Student: Here is a starting nanobody design against the bacterial UPF0102 protein A3J42_04385.

Target: MTDRKSLGRKGEDIACKALKRDRYKIVEKNYRCRQGEIDIIAEDKGKVLCFVEVKAKSSTGFGLPEEAVTRRKQSKIQAAAFSYIESKGLKSRAMRFDVVSVDLVSLVSRIIKNAFDADM

Nanobody: EVKLVESGGGLVQPGGSLRLSCAASGFTGSIITMAWYRQTPGKQRDLVADINTGGSANYGDSVKGRFTISRDNTKNTVYLQMNSLKPEDTAVYYCTAFFRYNGILYFLGPSWGQGTQVTVSS

How does it sit?

Tutor: Its CDR3 lies along the target's A94 and M95, with binder L105 making a backbone hydrogen bond to M95. Binder Y37 and F107 cover F82 on a target helix, while framework R45 and D46 form salt bridges with target E86 and R34. Numbering is sequential along each chain, not an antibody scheme. Every structure and binding verdict here comes from computation rather than experiment.

Student: The first round is N52P/Y106A. N52 in CDR2 grazes target R71 and M120, and Y106 in CDR3 rests on target A94. A help, a hindrance, or neither?

Tutor: A predicted hindrance, so the start remains the parent, our best design so far. The variant has no reliable pose. Proline may strain CDR2, or alanine may give up useful packing.

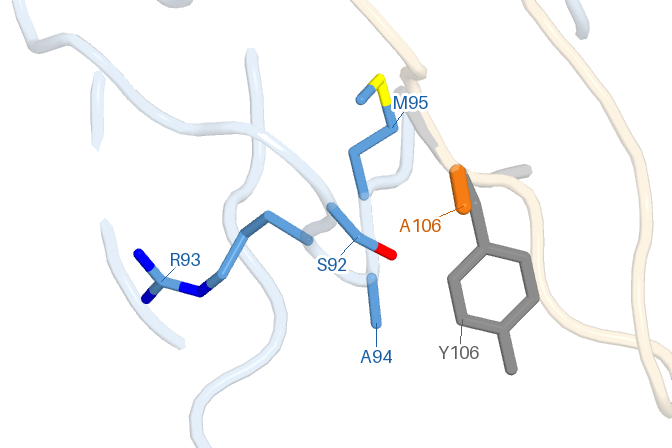
Y106A near target R93 and A94, with the old side chain gray, the new one orange and target residues blue. Each close-up shows one of several predicted models, with close polar atoms joined by dashes; a bond that most other predictions lack is treated as absent in the text.

Student: F107 in CDR3 lies against target F82, I85 and M95. After F107V, how well does the nanobody bind?

Tutor: Probably about as well as before, and the parent stays. Valine keeps I85 and M95 but loses F82. Binder W112 picks up target K91 and S92, which may compensate.

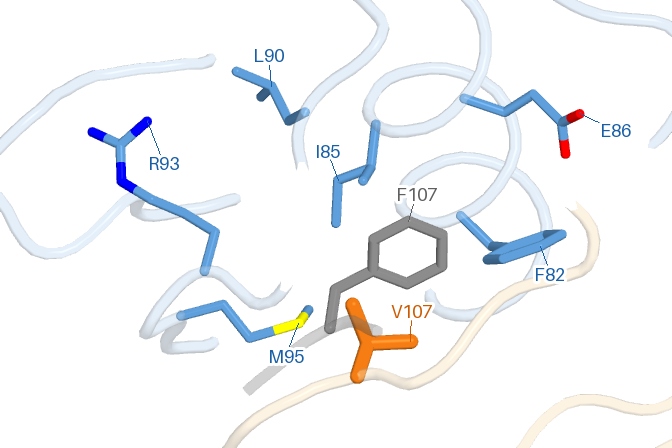
F107V beside target F82, I85 and M95.

Student: T33 in CDR1 brushes target Q78, and L105 contacts target M95, F97 and A118. Does T33I/L105I favour or disfavour binding?

Tutor: It is predicted to disfavour binding, and no dependable pose emerges. Isoleucine branches close to the backbone and might disturb the pairing with M95, but losing threonine's hydroxyl could also matter.

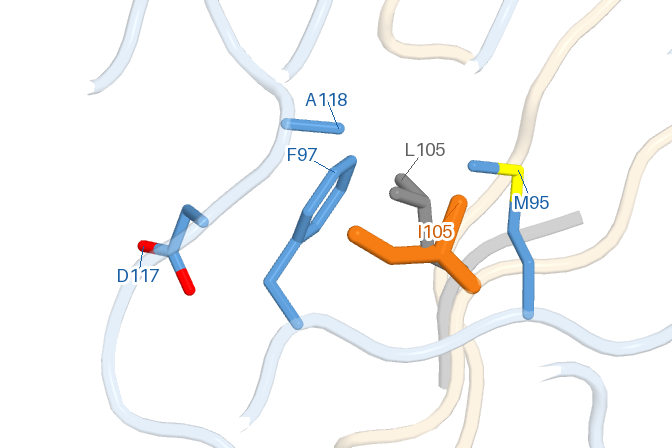
L105I beside target M95, F97 and A118.

Student: R100 in CDR3 only just reaches target D117. What is your verdict on R100E?

Tutor: A hindrance, by prediction. The placement is uncertain, but swapping a positive charge for a negative one near an aspartate could cause repulsion.

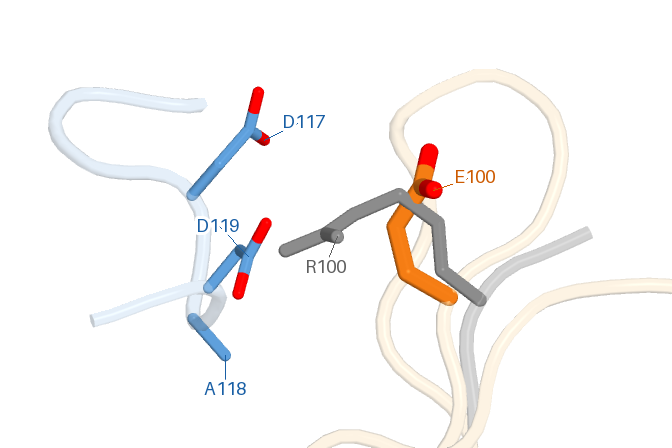
R100E laid onto the parent's pose, near target D117 and D119.

Student: T33M/R100F changes those light contacts with target Q78 and D117 together. How well does it bind?

Tutor: Probably less well than the parent, with no trustworthy pose. Both mutations put hydrophobic groups near polar target residues, which may suit them poorly.

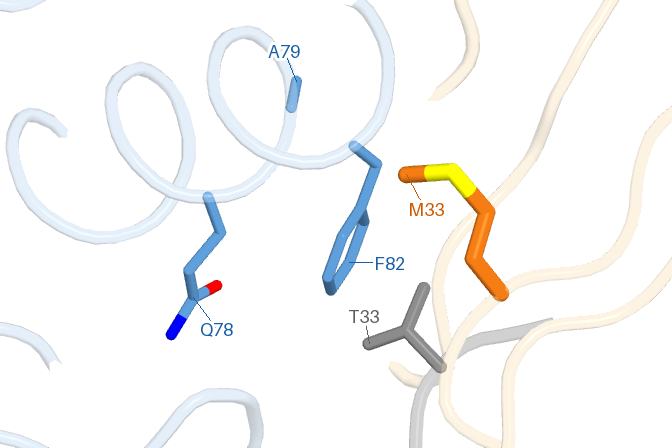
T33M near target Q78, A79 and F82.

Student: Comment on R100N/Y106F, at the positions facing target D117 and A94.

Tutor: It disfavours binding in the model, leaving the pose unresolved. The ring at 106 survives, so the cost may lie in tyrosine's lost hydroxyl, arginine's lost charge and reach, or both.

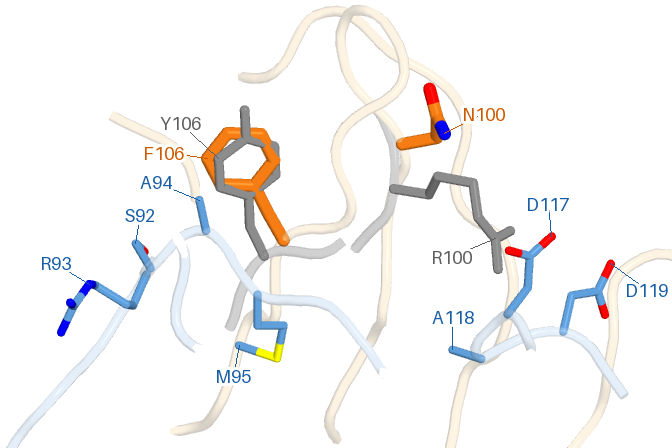
R100N/Y106F near target R93, A94 and D117.

Student: And R100Q/Y106L, at the same sites: help, hindrance, or neither?

Tutor: A predicted hindrance, again without a clear pose. Every replacement of R100 falls behind, suggesting that arginine matters more than its faint contact implies, though only R100E tests it alone.

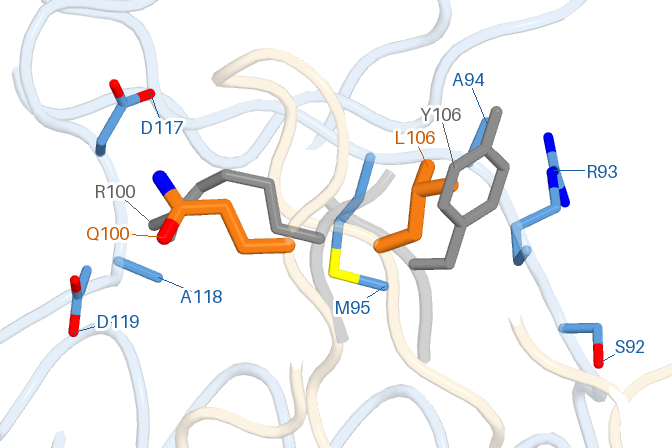
R100Q/Y106L laid onto the parent's pose, near target A94 and D117.

Student: I104 in CDR3 touches target A94, next to L105 on target M95, F97 and A118. How is binding after I104L/L105Y?

Tutor: Probably far better, and this becomes the parent. L104 reaches target V48 and R96, while Y105 keeps the backbone bond and the packing with M95 and F97. Binder G103 gains a backbone hydrogen bond to target N114, although I32 leaves target D119. The loop seems to fit the target's strands better, but neither mutation can take sole credit.

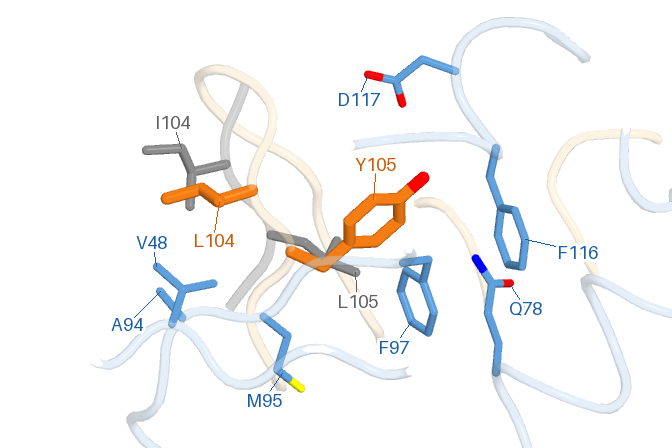
I104L/L105Y among target V48, A94, M95 and F97.

Student: With L104 against target V48 and R96, does L104G favour or disfavour binding?

Tutor: It strongly disfavours predicted binding, and no convincing pose remains. Glycine removes the hydrophobic side chain and loosens the backbone, so this position may be an anchor for the loop.

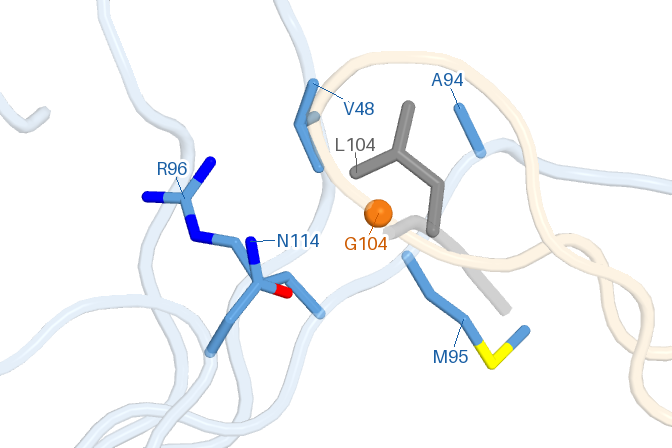
L104G near target V48, A94 and R96.

Student: D50 in CDR2 has no steady partner, and binder T96 leans on target F82. Your verdict on D50K/T96I?

Tutor: A large hindrance, as computed. With no settled pose, the cause is open: the charge reversal may be unwelcome, or isoleucine may crowd F82.

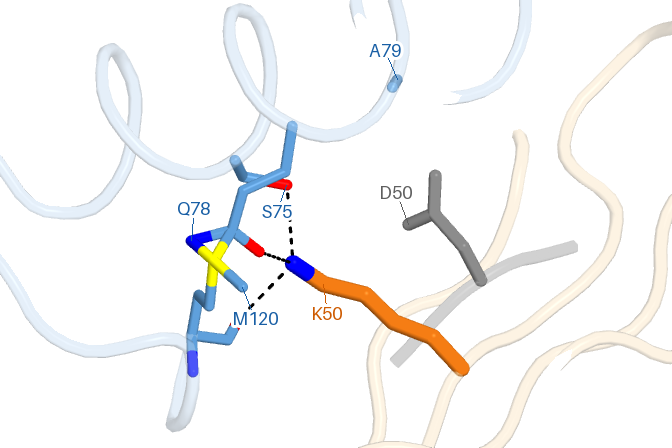
D50K near target S75, Q78 and A79.

Student: N58 in CDR2 skims target S75. After N58L, how well does the nanobody bind?

Tutor: Probably better than before, so N58L is carried forward. Leucine lies against target R71 and R72, and binder S56 gains hydrogen bonds to R71. Arginine has a hydrocarbon stem beneath its charged tip, which plausibly gives leucine a surface to cover.

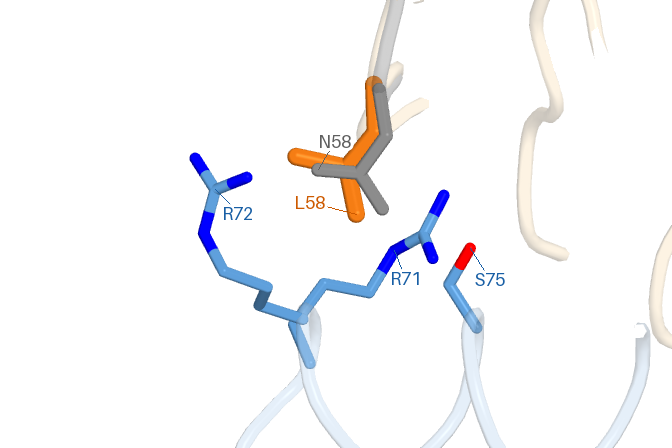
N58L near target R71, R72 and S75, with the old binder laid onto the new pose.

Student: In this parent, D50 has a salt bridge with target R71 and a hydrogen bond to target S75, while L58 covers both arginines. Comment on D50T/L58I.

Tutor: It is expected to disfavour binding heavily. T50 scarcely reaches R71, and I58 loses R72. Binder Y37 and R45 also leave target F82, and S56 loses its backbone bond to R71. The missing salt bridge is a likely contributor, though the altered branching at 58 may share the blame.

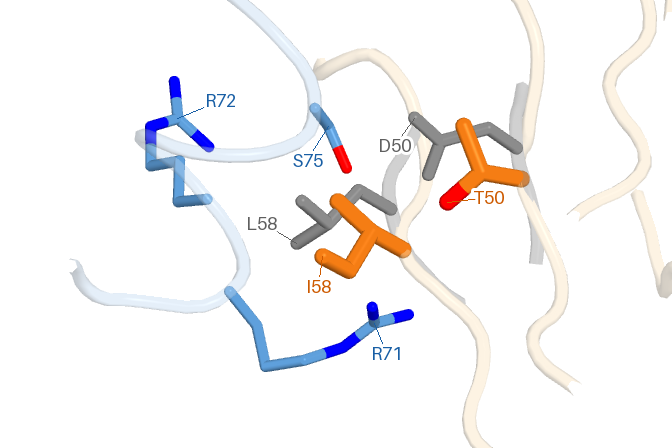
D50T/L58I beside target R71, R72 and S75.

Student: D50S/Y105F replaces that same aspartate along with Y105, which contacts target M95 and F97 and hydrogen-bonds to target D117. Help, hindrance, or neither?

Tutor: A predicted hindrance, and the pose shifts. S50 has no stable partner. F105 keeps the backbone bond and touches target M95, R96, F97 and A118, but lacks the hydroxyl for D117. Binder T53 gains target D119, while I32, T33 and R45 lose contacts. The lost polar bonds may outweigh the gains.

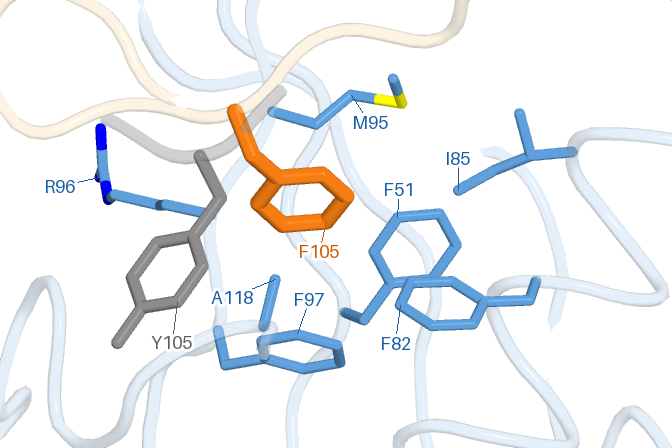
Y105F among target M95, R96, F97 and A118.

Student: F98 in CDR3 meets target Q78, M95 and F97, and L104 now sits on target V48 and A94. How is binding after F98L/L104Y?

Tutor: Probably better, making this the new parent. L98 keeps Q78 and F97, and Y104 keeps both of leucine's partners. Binder L47 gains target Q35 and F107 gains target A81, although R45 leaves target F82 and binder K64 nears the like-charged target R72. Perhaps the smaller residue at 98 lets its neighbours settle closer.

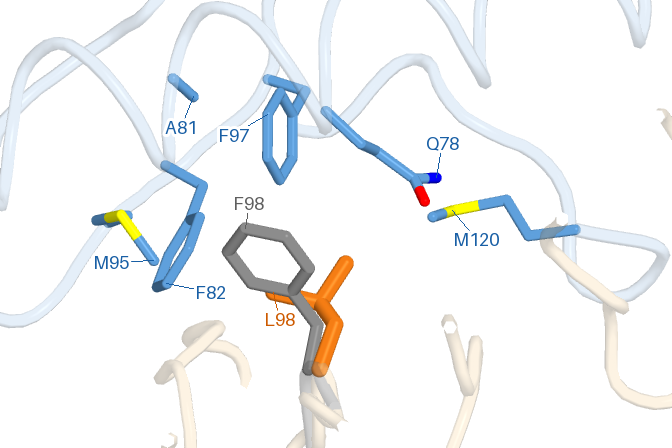
F98L among target Q78, M95 and F97.

Student: L98 contacts target Q78 and F97, and Y106 lies along target R93 and A94. Does L98K/Y106M favour or disfavour binding?

Tutor: It sharply disfavours modelled binding, with no credible pose. Burying lysine's charge beside F97 would probably be costly, and losing the ring at 106 may add to that.

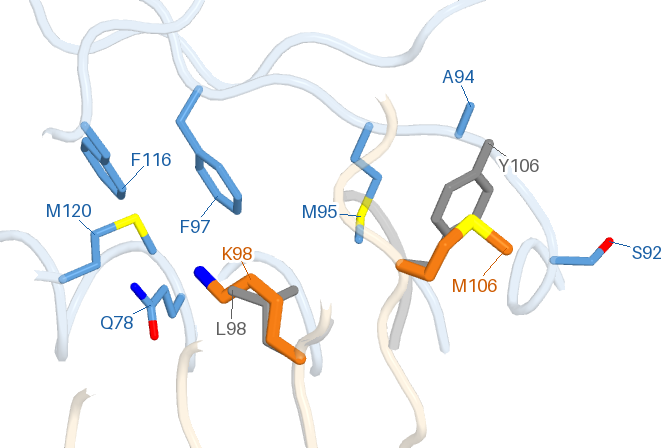
L98K/Y106M laid onto the parent's pose, near target Q78, A94 and F97.

Student: Y104 rests on target V48 and A94. What is your verdict on going back with Y104L?

Tutor: Neither help nor hindrance, by prediction, so the parent keeps tyrosine. Leucine touches the same pair, though binder L47 loses target Q35. Either large side chain seems to serve, which points to F98L as the main source of the earlier gain.

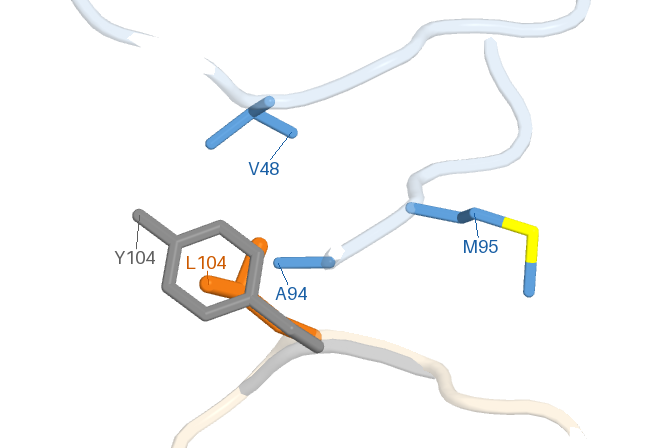
Y104L beside target V48, A94 and M95.

Student: F107 now covers target A81, F82, I85 and M95. After F107K, how well does the nanobody bind?

Tutor: Probably less well than before. Lysine retains only F82 and I85. Binder L98 picks up F82, but Y37 loses it and L47 loses target Q35. Since valine is tolerated here in the starting design, the trouble may be charge on a hydrophobic patch more than the missing ring.

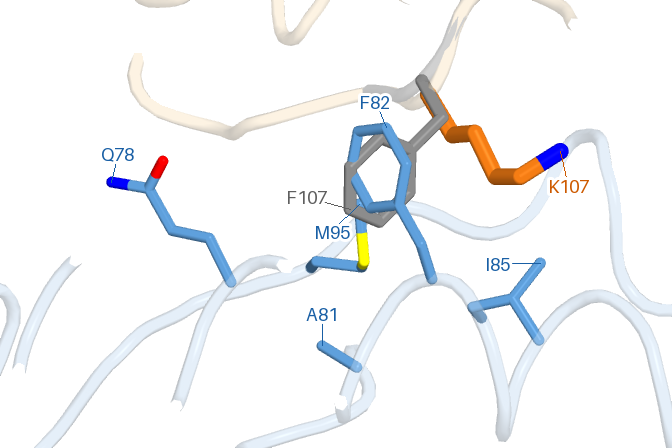
F107K beside target A81, F82, I85 and M95.

Student: Which design comes out best overall?

Tutor: The one carrying N58L/F98L/I104Y/L105Y relative to the start, with far better predicted binding and a confidently modelled interface.

Its sequence: EVKLVESGGGLVQPGGSLRLSCAASGFTGSIITMAWYRQTPGKQRDLVADINTGGSALYGDSVKGRFTISRDNTKNTVYLQMNSLKPEDTAVYYCTALFRYNGYYYFLGPSWGQGTQVTVSS

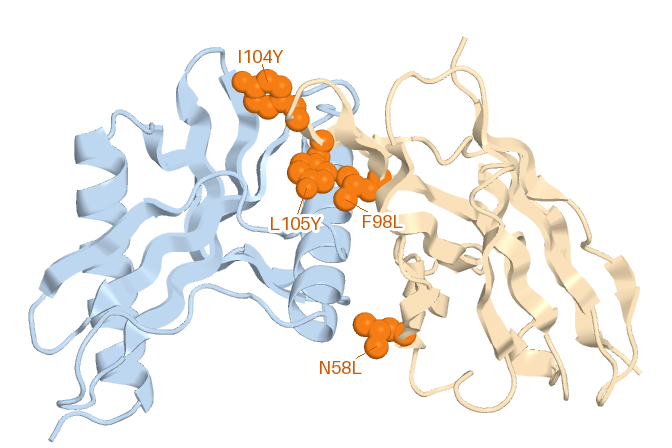
The whole final complex, with the target pale blue, the binder pale orange and side chains that differ from the start as orange spheres.

Student: So what does this target want from a binder?

Tutor: The predictions favour a hydrophobic CDR3 spanning the target's strands and neighbouring helix. That means leucine or tyrosine at 104 against target V48 and A94, tyrosine at 105 with its backbone paired to target M95, and leucine at 98 against target F97. Position 107 suits a nonpolar side chain on target I85 and M95, while binder Y37, T96 and W112 surround target F82.

In CDR2 they favour aspartate at 50 for target R71 and S75, and leucine at 58 along target R71 and R72. The framework salt bridges from R45 and D46 remain in the best design.

They argue against glycine at 104, glutamate at 100 and lysine at 107. Lysine at 98 and replacements of D50, T33 or Y106 also look risky, though that evidence comes only from paired mutations.